A histidine on one strand of the target, a bacterial PUA domain-containing protein, lay at the heart of the site, with valines nearby and acidic residues around them. The binder was a nanobody (VHH).

Target sequence: MKGGKSLLPSGIKDVDGSFDAGEVVHCVDGRGMEFARGMVNYSSAEIKRIKGLKSSELEGVLGYKVYDEVIHRDNLVVL

Starting nanobody: QVQLVESGGGSVQPGESLRLSCQASGRSFSRLSMAWYRQAPGKQRELVARINPFGNTKYGDSAWGRFTISRDNTRNTVYLQMTSLNVEDTAVYYCNGAILSVGNPSPRGDYWGRGTQVTVSS

Computed backbone of the complex, before any changes:
């Protein structure tokens, strides 16, 4: 059943592995438990640079902003 | 714990082909993004090819058009088919596996093999 919020940069403490935008990744909560899977709008390298930031700060760091979210709720499957 | 063991390396002449294999032991192979990296003497380790759990691939600049990555989830094996080898392909080739994650992931999910030597010389 679909439900939940998009994954924003501010909700990310870290990234594991190497991947491009458009890949499906595991989403892990503060207890270390996988709670969702979803398609990322940014590469792992981009996410490492923007993790913890507000969406308004992304362009300043990356030099561009295409999406507010790292994973949009429509592309996120809650487990 | 996943262990990765590479095989298929060796010495060949320019223009020849080799197929590298990487066998994973342990569970969760089908969830891993698998990759081949290489490191030539005096150079930094570089990506050769990567294949995610869904079959999507990416190739490093040095591999395009000549190398093919594939995976067999029933045999827990990833392959690198190398063709048209040249002297610049001489390196130790490493198998890598990772569960891709974001959020608050556990410490390091990367697994690395010990490497297999590929030598191309006339």
């Amino acid at each position: 059943m679909k439900g939940g919020k998009s994954l924003l940069p501010s909700g990310i403490k870290d990234v594991d592995g190497s991947f491009d935008a458009g890949e499906v990744v595991h989403c892990v909560d503060g207890r270390g438990m996988e709670f969702a899977r979803g398609m990322v709008n940014y590469s792992s390298a981009e996410i490492k640079r923007i993790k913890g930031l507000k969406s308004s700060e992304l362009e300043g760091v990356l030099g561009y902003k295409v999406y507010d979210e790292v994973i949009h709720r429509d592309n996120l499957v809650v487990l | 714990q996943v262990q990765l063991v590479e095989s298929g390396g060796g010495s060949v002449q320019p223009g020849e082909s080799l197929r590298l294999s990487c066998q994973a032991s342990g569970r969760s192979f089908s969830r891993l993004s698998m990759a081949w990296y290489r490191q030539a003497p005096g150079k930094q380790r570089e990506l050769v090819a990567r294949i995610n759990p869904f079959g999507n691939t990416k190739y490093g600049d040095s591999a395009w058009g000549r190398f093919t990555i594939s995976r067999d989830n029933t045999r827990n094996t990833v392959y690198l088919q190398m063709t048209s080898l040249n002297v610049e392909d001489t390196a130790v080739y490493y198998c890598n596996g990772a569960i891709l994650s974001v959020g608050n992931p556990s410490p390091r999910g990367d697994y690395w093999g010990r490497g297999t030597q590929v030598t191309v010389s006339s």

That histidine was His26, counting sequentially along each chain, with no antibody numbering scheme. The nanobody's CDR3 paired with the target backbone there and at neighbouring residues, while its CDR2 formed salt bridges to target Asp20 and Glu23. All structures and effects on binding were computed, not measured.

## Candidate 1: R50L, N104Q

With R50L and N104Q, the nanobody underperformed the starting design in silico. Its Arg50, in CDR2, had formed salt bridges with target Asp20 and Glu23, and its Asn104, in CDR3, had rested against target Lys13 and Gly30. Leucine cannot pair with carboxylates, a plausible cause, but the variant could not be placed reliably. The starting design remained the baseline.

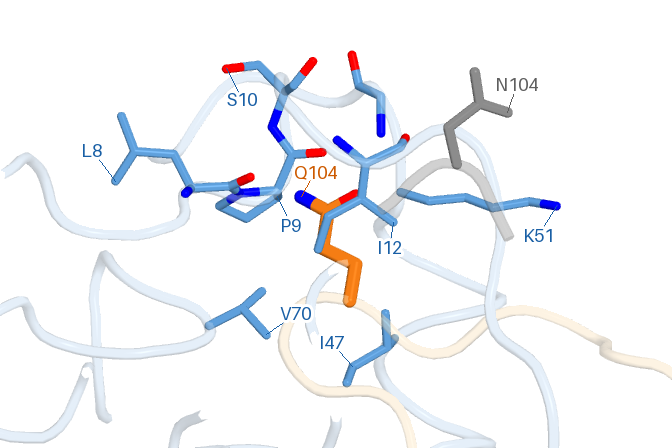
N104Q is overlaid on the earlier pose, with the old side chain gray, the new one orange, and target residues including Pro9, Ser10 and Ile12 blue. Only one of the repeated predictions is pictured each time, with dashes for its possible hydrogen bonds; the text goes by what most predictions agree on, which may be fewer bonds.

## Candidate 2: N56Q

The CDR2 replacement N56Q was predicted to bind far more tightly. Asn56 had made no stable contact, whereas glutamine hydrogen-bonded to the target backbone at Gly22 and Val24 and lay against Glu23 and Val24. One extra methylene apparently brought the amide within reach of the strand. This became the baseline.

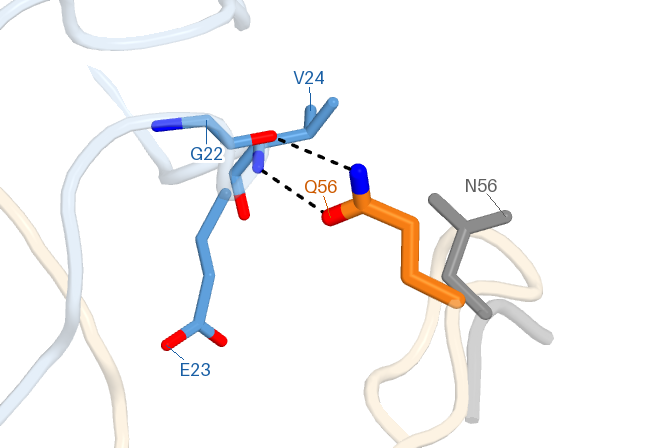
N56Q is shown beside target Gly22, Glu23 and Val24, with the old binder overlaid on the new pose.

## Candidate 3: P53S

P53S, also in CDR2, outperformed the baseline in silico and was kept. Proline had only grazed target His26, while serine hydrogen-bonded to it, and binder Asn52 gained a hydrogen bond to target Glu23. A small hydroxyl probably suited the histidine, whose ring can donate or accept a hydrogen bond.

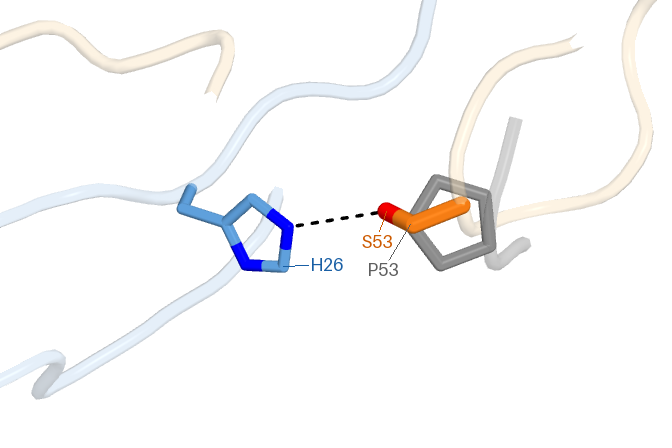
P53S is shown with target His26.

## Candidate 4: I99Y, L100A

Together, I99Y and L100A in CDR3 made binding more likely, by the model, and both were carried forward. Tyr99, like the isoleucine, hardly met the target. Ala100 kept the backbone bond to target His26 but gave up leucine's packing on Gly17, Phe19 and Val25. Binder Val102 now reached target Phe19 and left Leu7, so the loop may have settled differently, though the contacts did not clearly explain the gain.

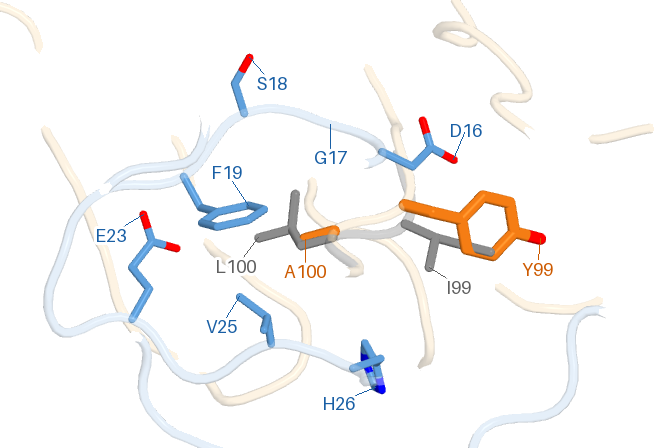
L100A and I99Y appear with target residues including Gly17, Phe19, Val25 and His26.

## Candidate 5: R108T

R108T left predicted binding about the same and was not adopted. This CDR3 arginine had only brushed target Asp16, whereas threonine hydrogen-bonded to it through backbone and side chain. Such bonds may do little more than replace those both partners already make with water.

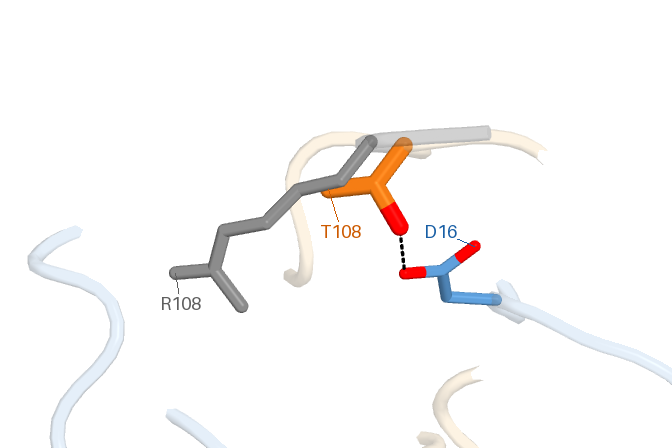
R108T is shown with target Asp16.

## Candidate 6: R50I, K58P, S106N, P107L

The combination of R50I, K58P, S106N and P107L underperformed badly in silico and was dropped. Binder Arg50 and Lys58 had supplied the positive charge facing target Asp20, with Arg50 also reaching target Glu23, while binder Ser106 and Pro107 had merely skimmed target Asp16. Lost charge pairing seemed the likeliest cause, but no dependable pose emerged to help separate the replacements.

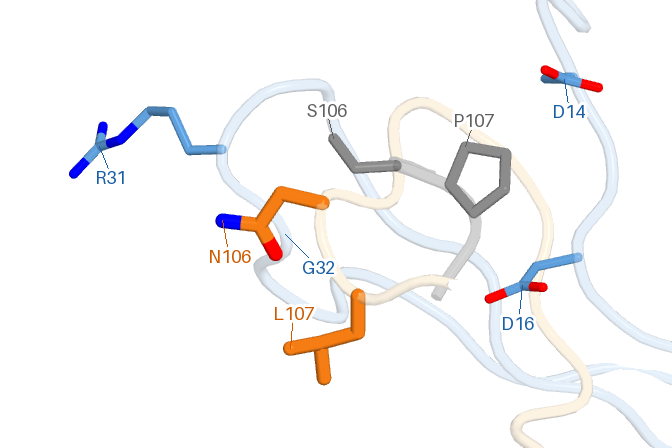
P107L and S106N are overlaid on the earlier pose, with target Asp14, Asp16, Arg31 and Gly32.

## Candidate 7: Q56W, S101Y

The candidate carrying Q56W and S101Y was predicted to bind far more weakly, so the baseline stood. Trp56 found no lasting contact where glutamine had bonded to the backbone of target Gly22 and Val24. Tyr101 preserved serine's contacts with target Asp16, His26 and Val28. That pointed toward position 56, without excluding a cost from tyrosine's bulk.

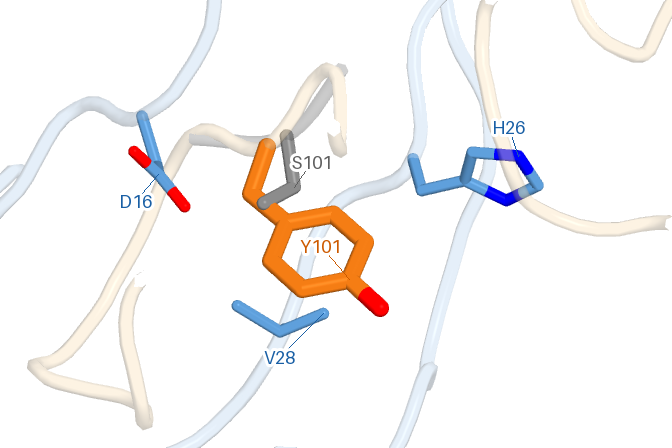
S101Y appears with target Asp16, His26 and Val28.

## Candidate 8: S53N, A100I, S101G, N104H

S53N, A100I, S101G and N104H together made binding much less likely, by the model, and none was kept. Asn53 lost the hydrogen bond to target His26, and Gly101 lost the packing on target His26 and Val28. Ile100 added contact with target Phe19 and Val25, and His104 retained asparagine's partners. The pose shifted, perhaps because the hold around the target histidine had loosened.

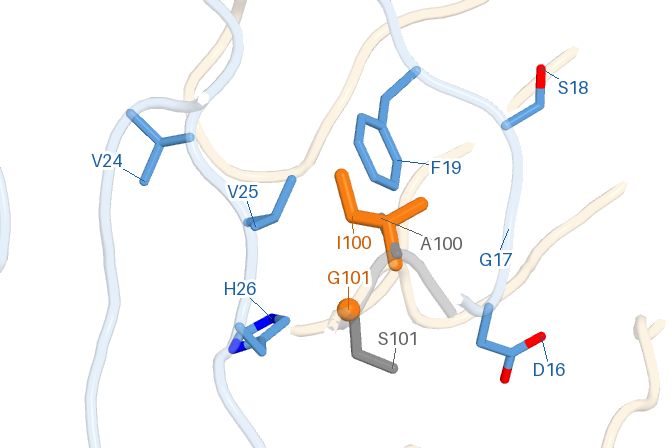
A100I and S101G are shown with target residues including Asp16, Phe19, Val25 and His26.

## Candidate 9: F54Q

On its own, F54Q underperformed in silico, and phenylalanine stayed. This CDR2 ring had spread across target Val24, Val25, His26 and Arg37, of which glutamine reached only Val24. A flexible polar side chain was presumably a poor substitute for a broad, flat face over that surface.

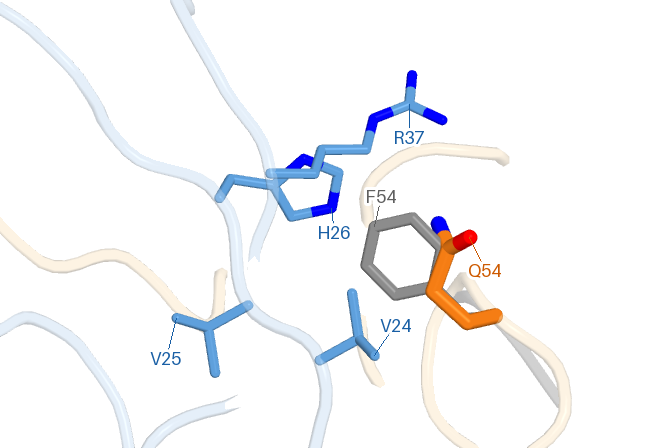
F54Q appears with target Val24, Val25, His26 and Arg37.

## Candidate 10: Q56N

Predicted binding weakened with the reversion Q56N, so the baseline kept glutamine. The shorter amide lost its bonds to the backbone of target Gly22 and Val24, and binder Asn52 let go of target Glu23. New hydrogen bonds from CDR3 to target Asp16 and Ser18 evidently did not compensate, which supported the idea that reach mattered here.

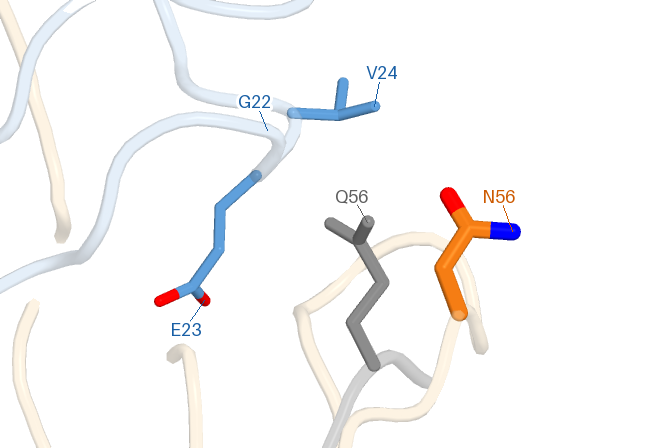
Q56N is shown with target Gly22, Glu23 and Val24.

## Candidate 11: F54T, V102F

Pairing F54T with V102F made the nanobody far less likely to bind, by the model, and both were discarded. Threonine removed the CDR2 aromatic ring, while phenylalanine replaced a CDR3 valine nestled among target Val15, Phe19, Val25 and Cys27. It may have overfilled that hydrophobic space, but the pose was too uncertain to tell.

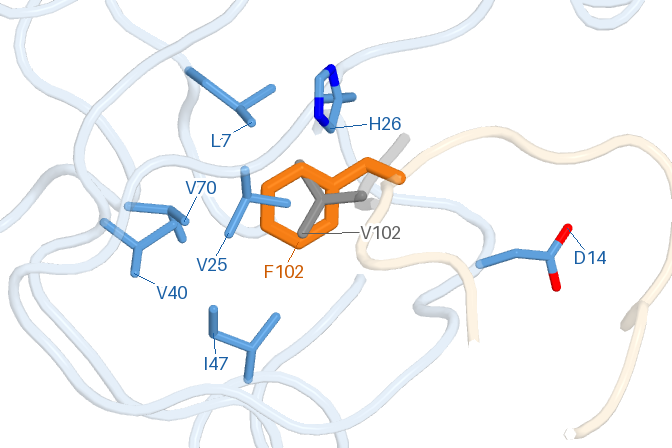
V102F appears with target residues including Leu7, Val25 and His26.

## Candidate 12: K58L, A98N

K58L with A98N outperformed the baseline in silico and took its place. Leu58 still lay against target Asp20, though without a salt bridge. In CDR3, where Ala98 had made no consistent contact, asparagine met target Gly17 and hydrogen-bonded to the backbone of Ser18. That polar contact may have outweighed the lost charge pair, but neither replacement was tested alone.

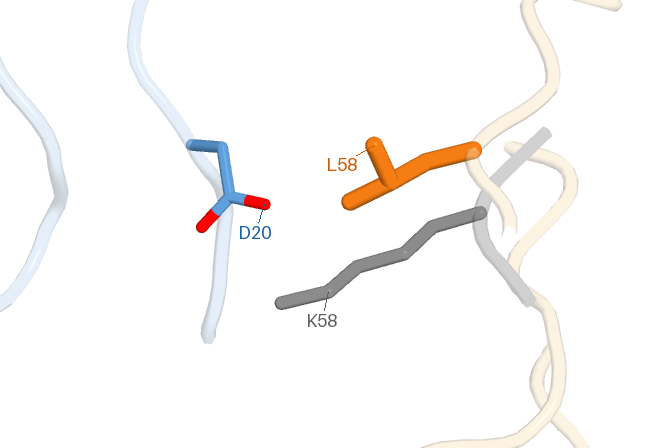
K58L is shown with target Asp20.

## Candidate 13: L58K, N104G

With L58K and N104G, the nanobody was predicted to bind more weakly, leaving the baseline unchanged. Lys58 restored the salt bridge to target Asp20. Gly104 kept its backbone bond to target Val28 but lost the packing on Lys13, Asp29 and Gly30, and binder Pro105 traded target Asp14, Val15 and Asp16 for Gly30. Thinner CDR3 packing was a reasonable explanation.

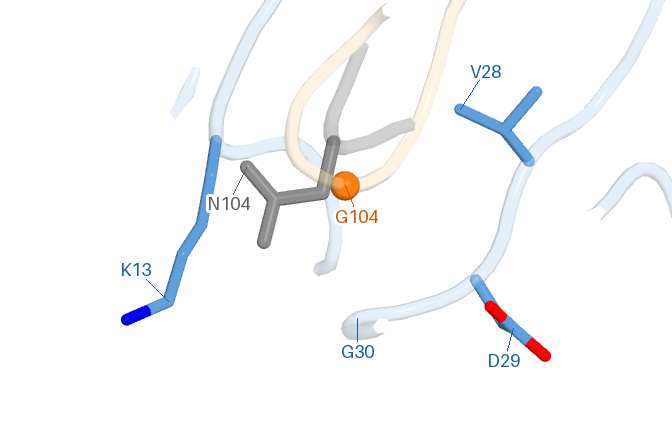
N104G appears with target Lys13, Val28, Asp29 and Gly30.

## Candidate 14: S101T, P105D

S101T and P105D underperformed by a wide margin in silico and were not retained. Thr101 kept serine's contacts and added target His26. Pro105 had rested on target Asp14, Val15, Asp16 and Val28, whereas aspartate gave up that packing and put a negative charge near Asp14. Repulsion and the loss of proline's rigidity could both have contributed.

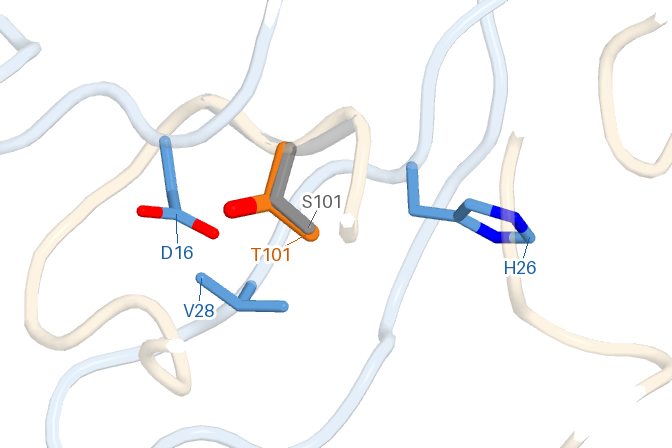
S101T is shown with target Asp16, His26 and Val28.

## Candidate 15: L58K, G103L, N104G, R108Y

The set of L58K, G103L, N104G and R108Y was predicted to bind more tightly and became the baseline. Leu103 kept glycine's backbone bonds to target Lys13 and Asp14 and added hydrophobic contact with Leu7 and Phe35. Tyr108 lost arginine's backbone bond to target Asp16 and found no steady partner.

Lys58 and Gly104 behaved as in candidate 13, where that pair had underperformed, so the difference lay with G103L, R108Y or both. The new leucine packing was the more persuasive explanation.

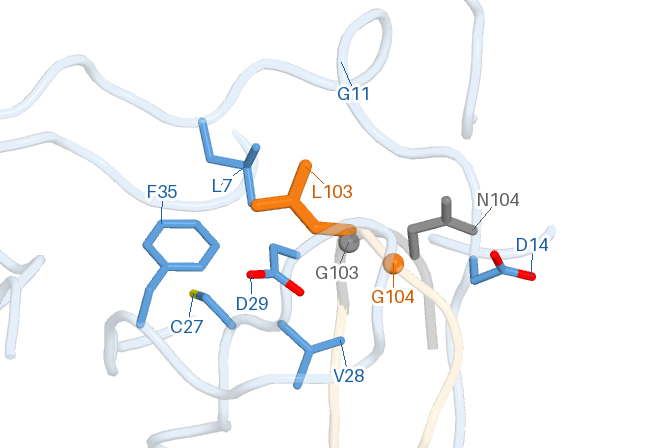
G103L and N104G appear with target residues including Leu7, Asp14, Val28 and Phe35.

## Candidate 16: R50A, Y99D

Binding became far less likely, by the model, with R50A and Y99D, and the baseline held. Arg50 had engaged target Ser18, Asp20 and Glu23, and Tyr99 had by then settled on target His26 and Val28. No trustworthy pose was found. Removing a positive charge while adding a negative one probably suited this acidic site poorly.

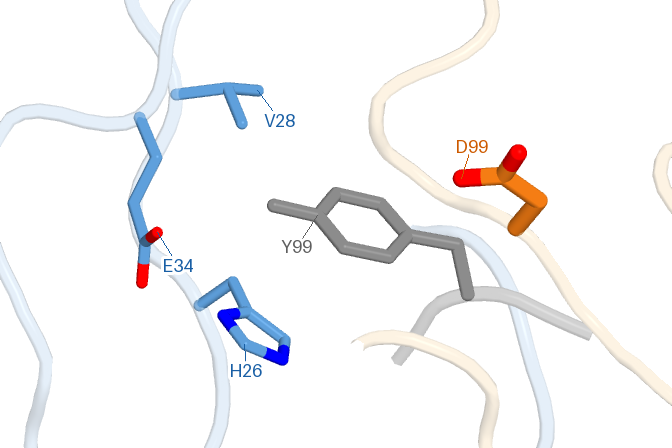
Y99D is overlaid on the earlier pose, with target His26, Val28 and Glu34.

## What the predictions favored

Candidate 15 was the best overall, predicted to bind far more tightly than the start, with a confidently modelled interface. It carried P53S, N56Q, A98N, I99Y, L100A, G103L, N104G and R108Y.

Final nanobody: QVQLVESGGGSVQPGESLRLSCQASGRSFSRLSMAWYRQAPGKQRELVARINSFGQTKYGDSAWGRFTISRDNTRNTVYLQMTSLNVEDTAVYYCNGNYASVLGPSPYGDYWGRGTQVTVSS

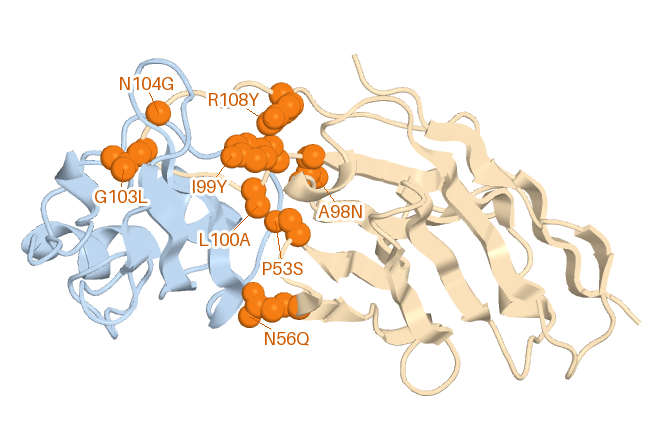
The whole final complex is shown with the target pale blue, the binder pale orange, and side chains that differ from the start as orange spheres.

The clearest preferences, each isolated by a single replacement, lay in the binder's CDR2. The predictions favored a small hydroxyl at 53 for target His26, an aromatic face at 54, and a glutamine at 56, long enough to bond to the target backbone. They also appeared to favor Arg50 opposite target Asp20 and Glu23: every candidate lacking it lost a reliable pose, though each carried other replacements too. The charge at 58 was more negotiable.

In CDR3, where the evidence came mostly from combinations, the favored binder paired its backbone with the target from positions 100 to 104. It had small side chains at 100 and 101, a compact hydrophobe at 102, and a leucine at 103 reaching target Leu7 and Phe35, accompanied by Asn98 and Tyr99. The predictions argued against a shorter amide at 56 or losing the ring at 54 and, less certainly, against bulky aromatics at 56 or 102, replacing Arg50 or Ser101, and bringing acidic side chains to this already acidic surface.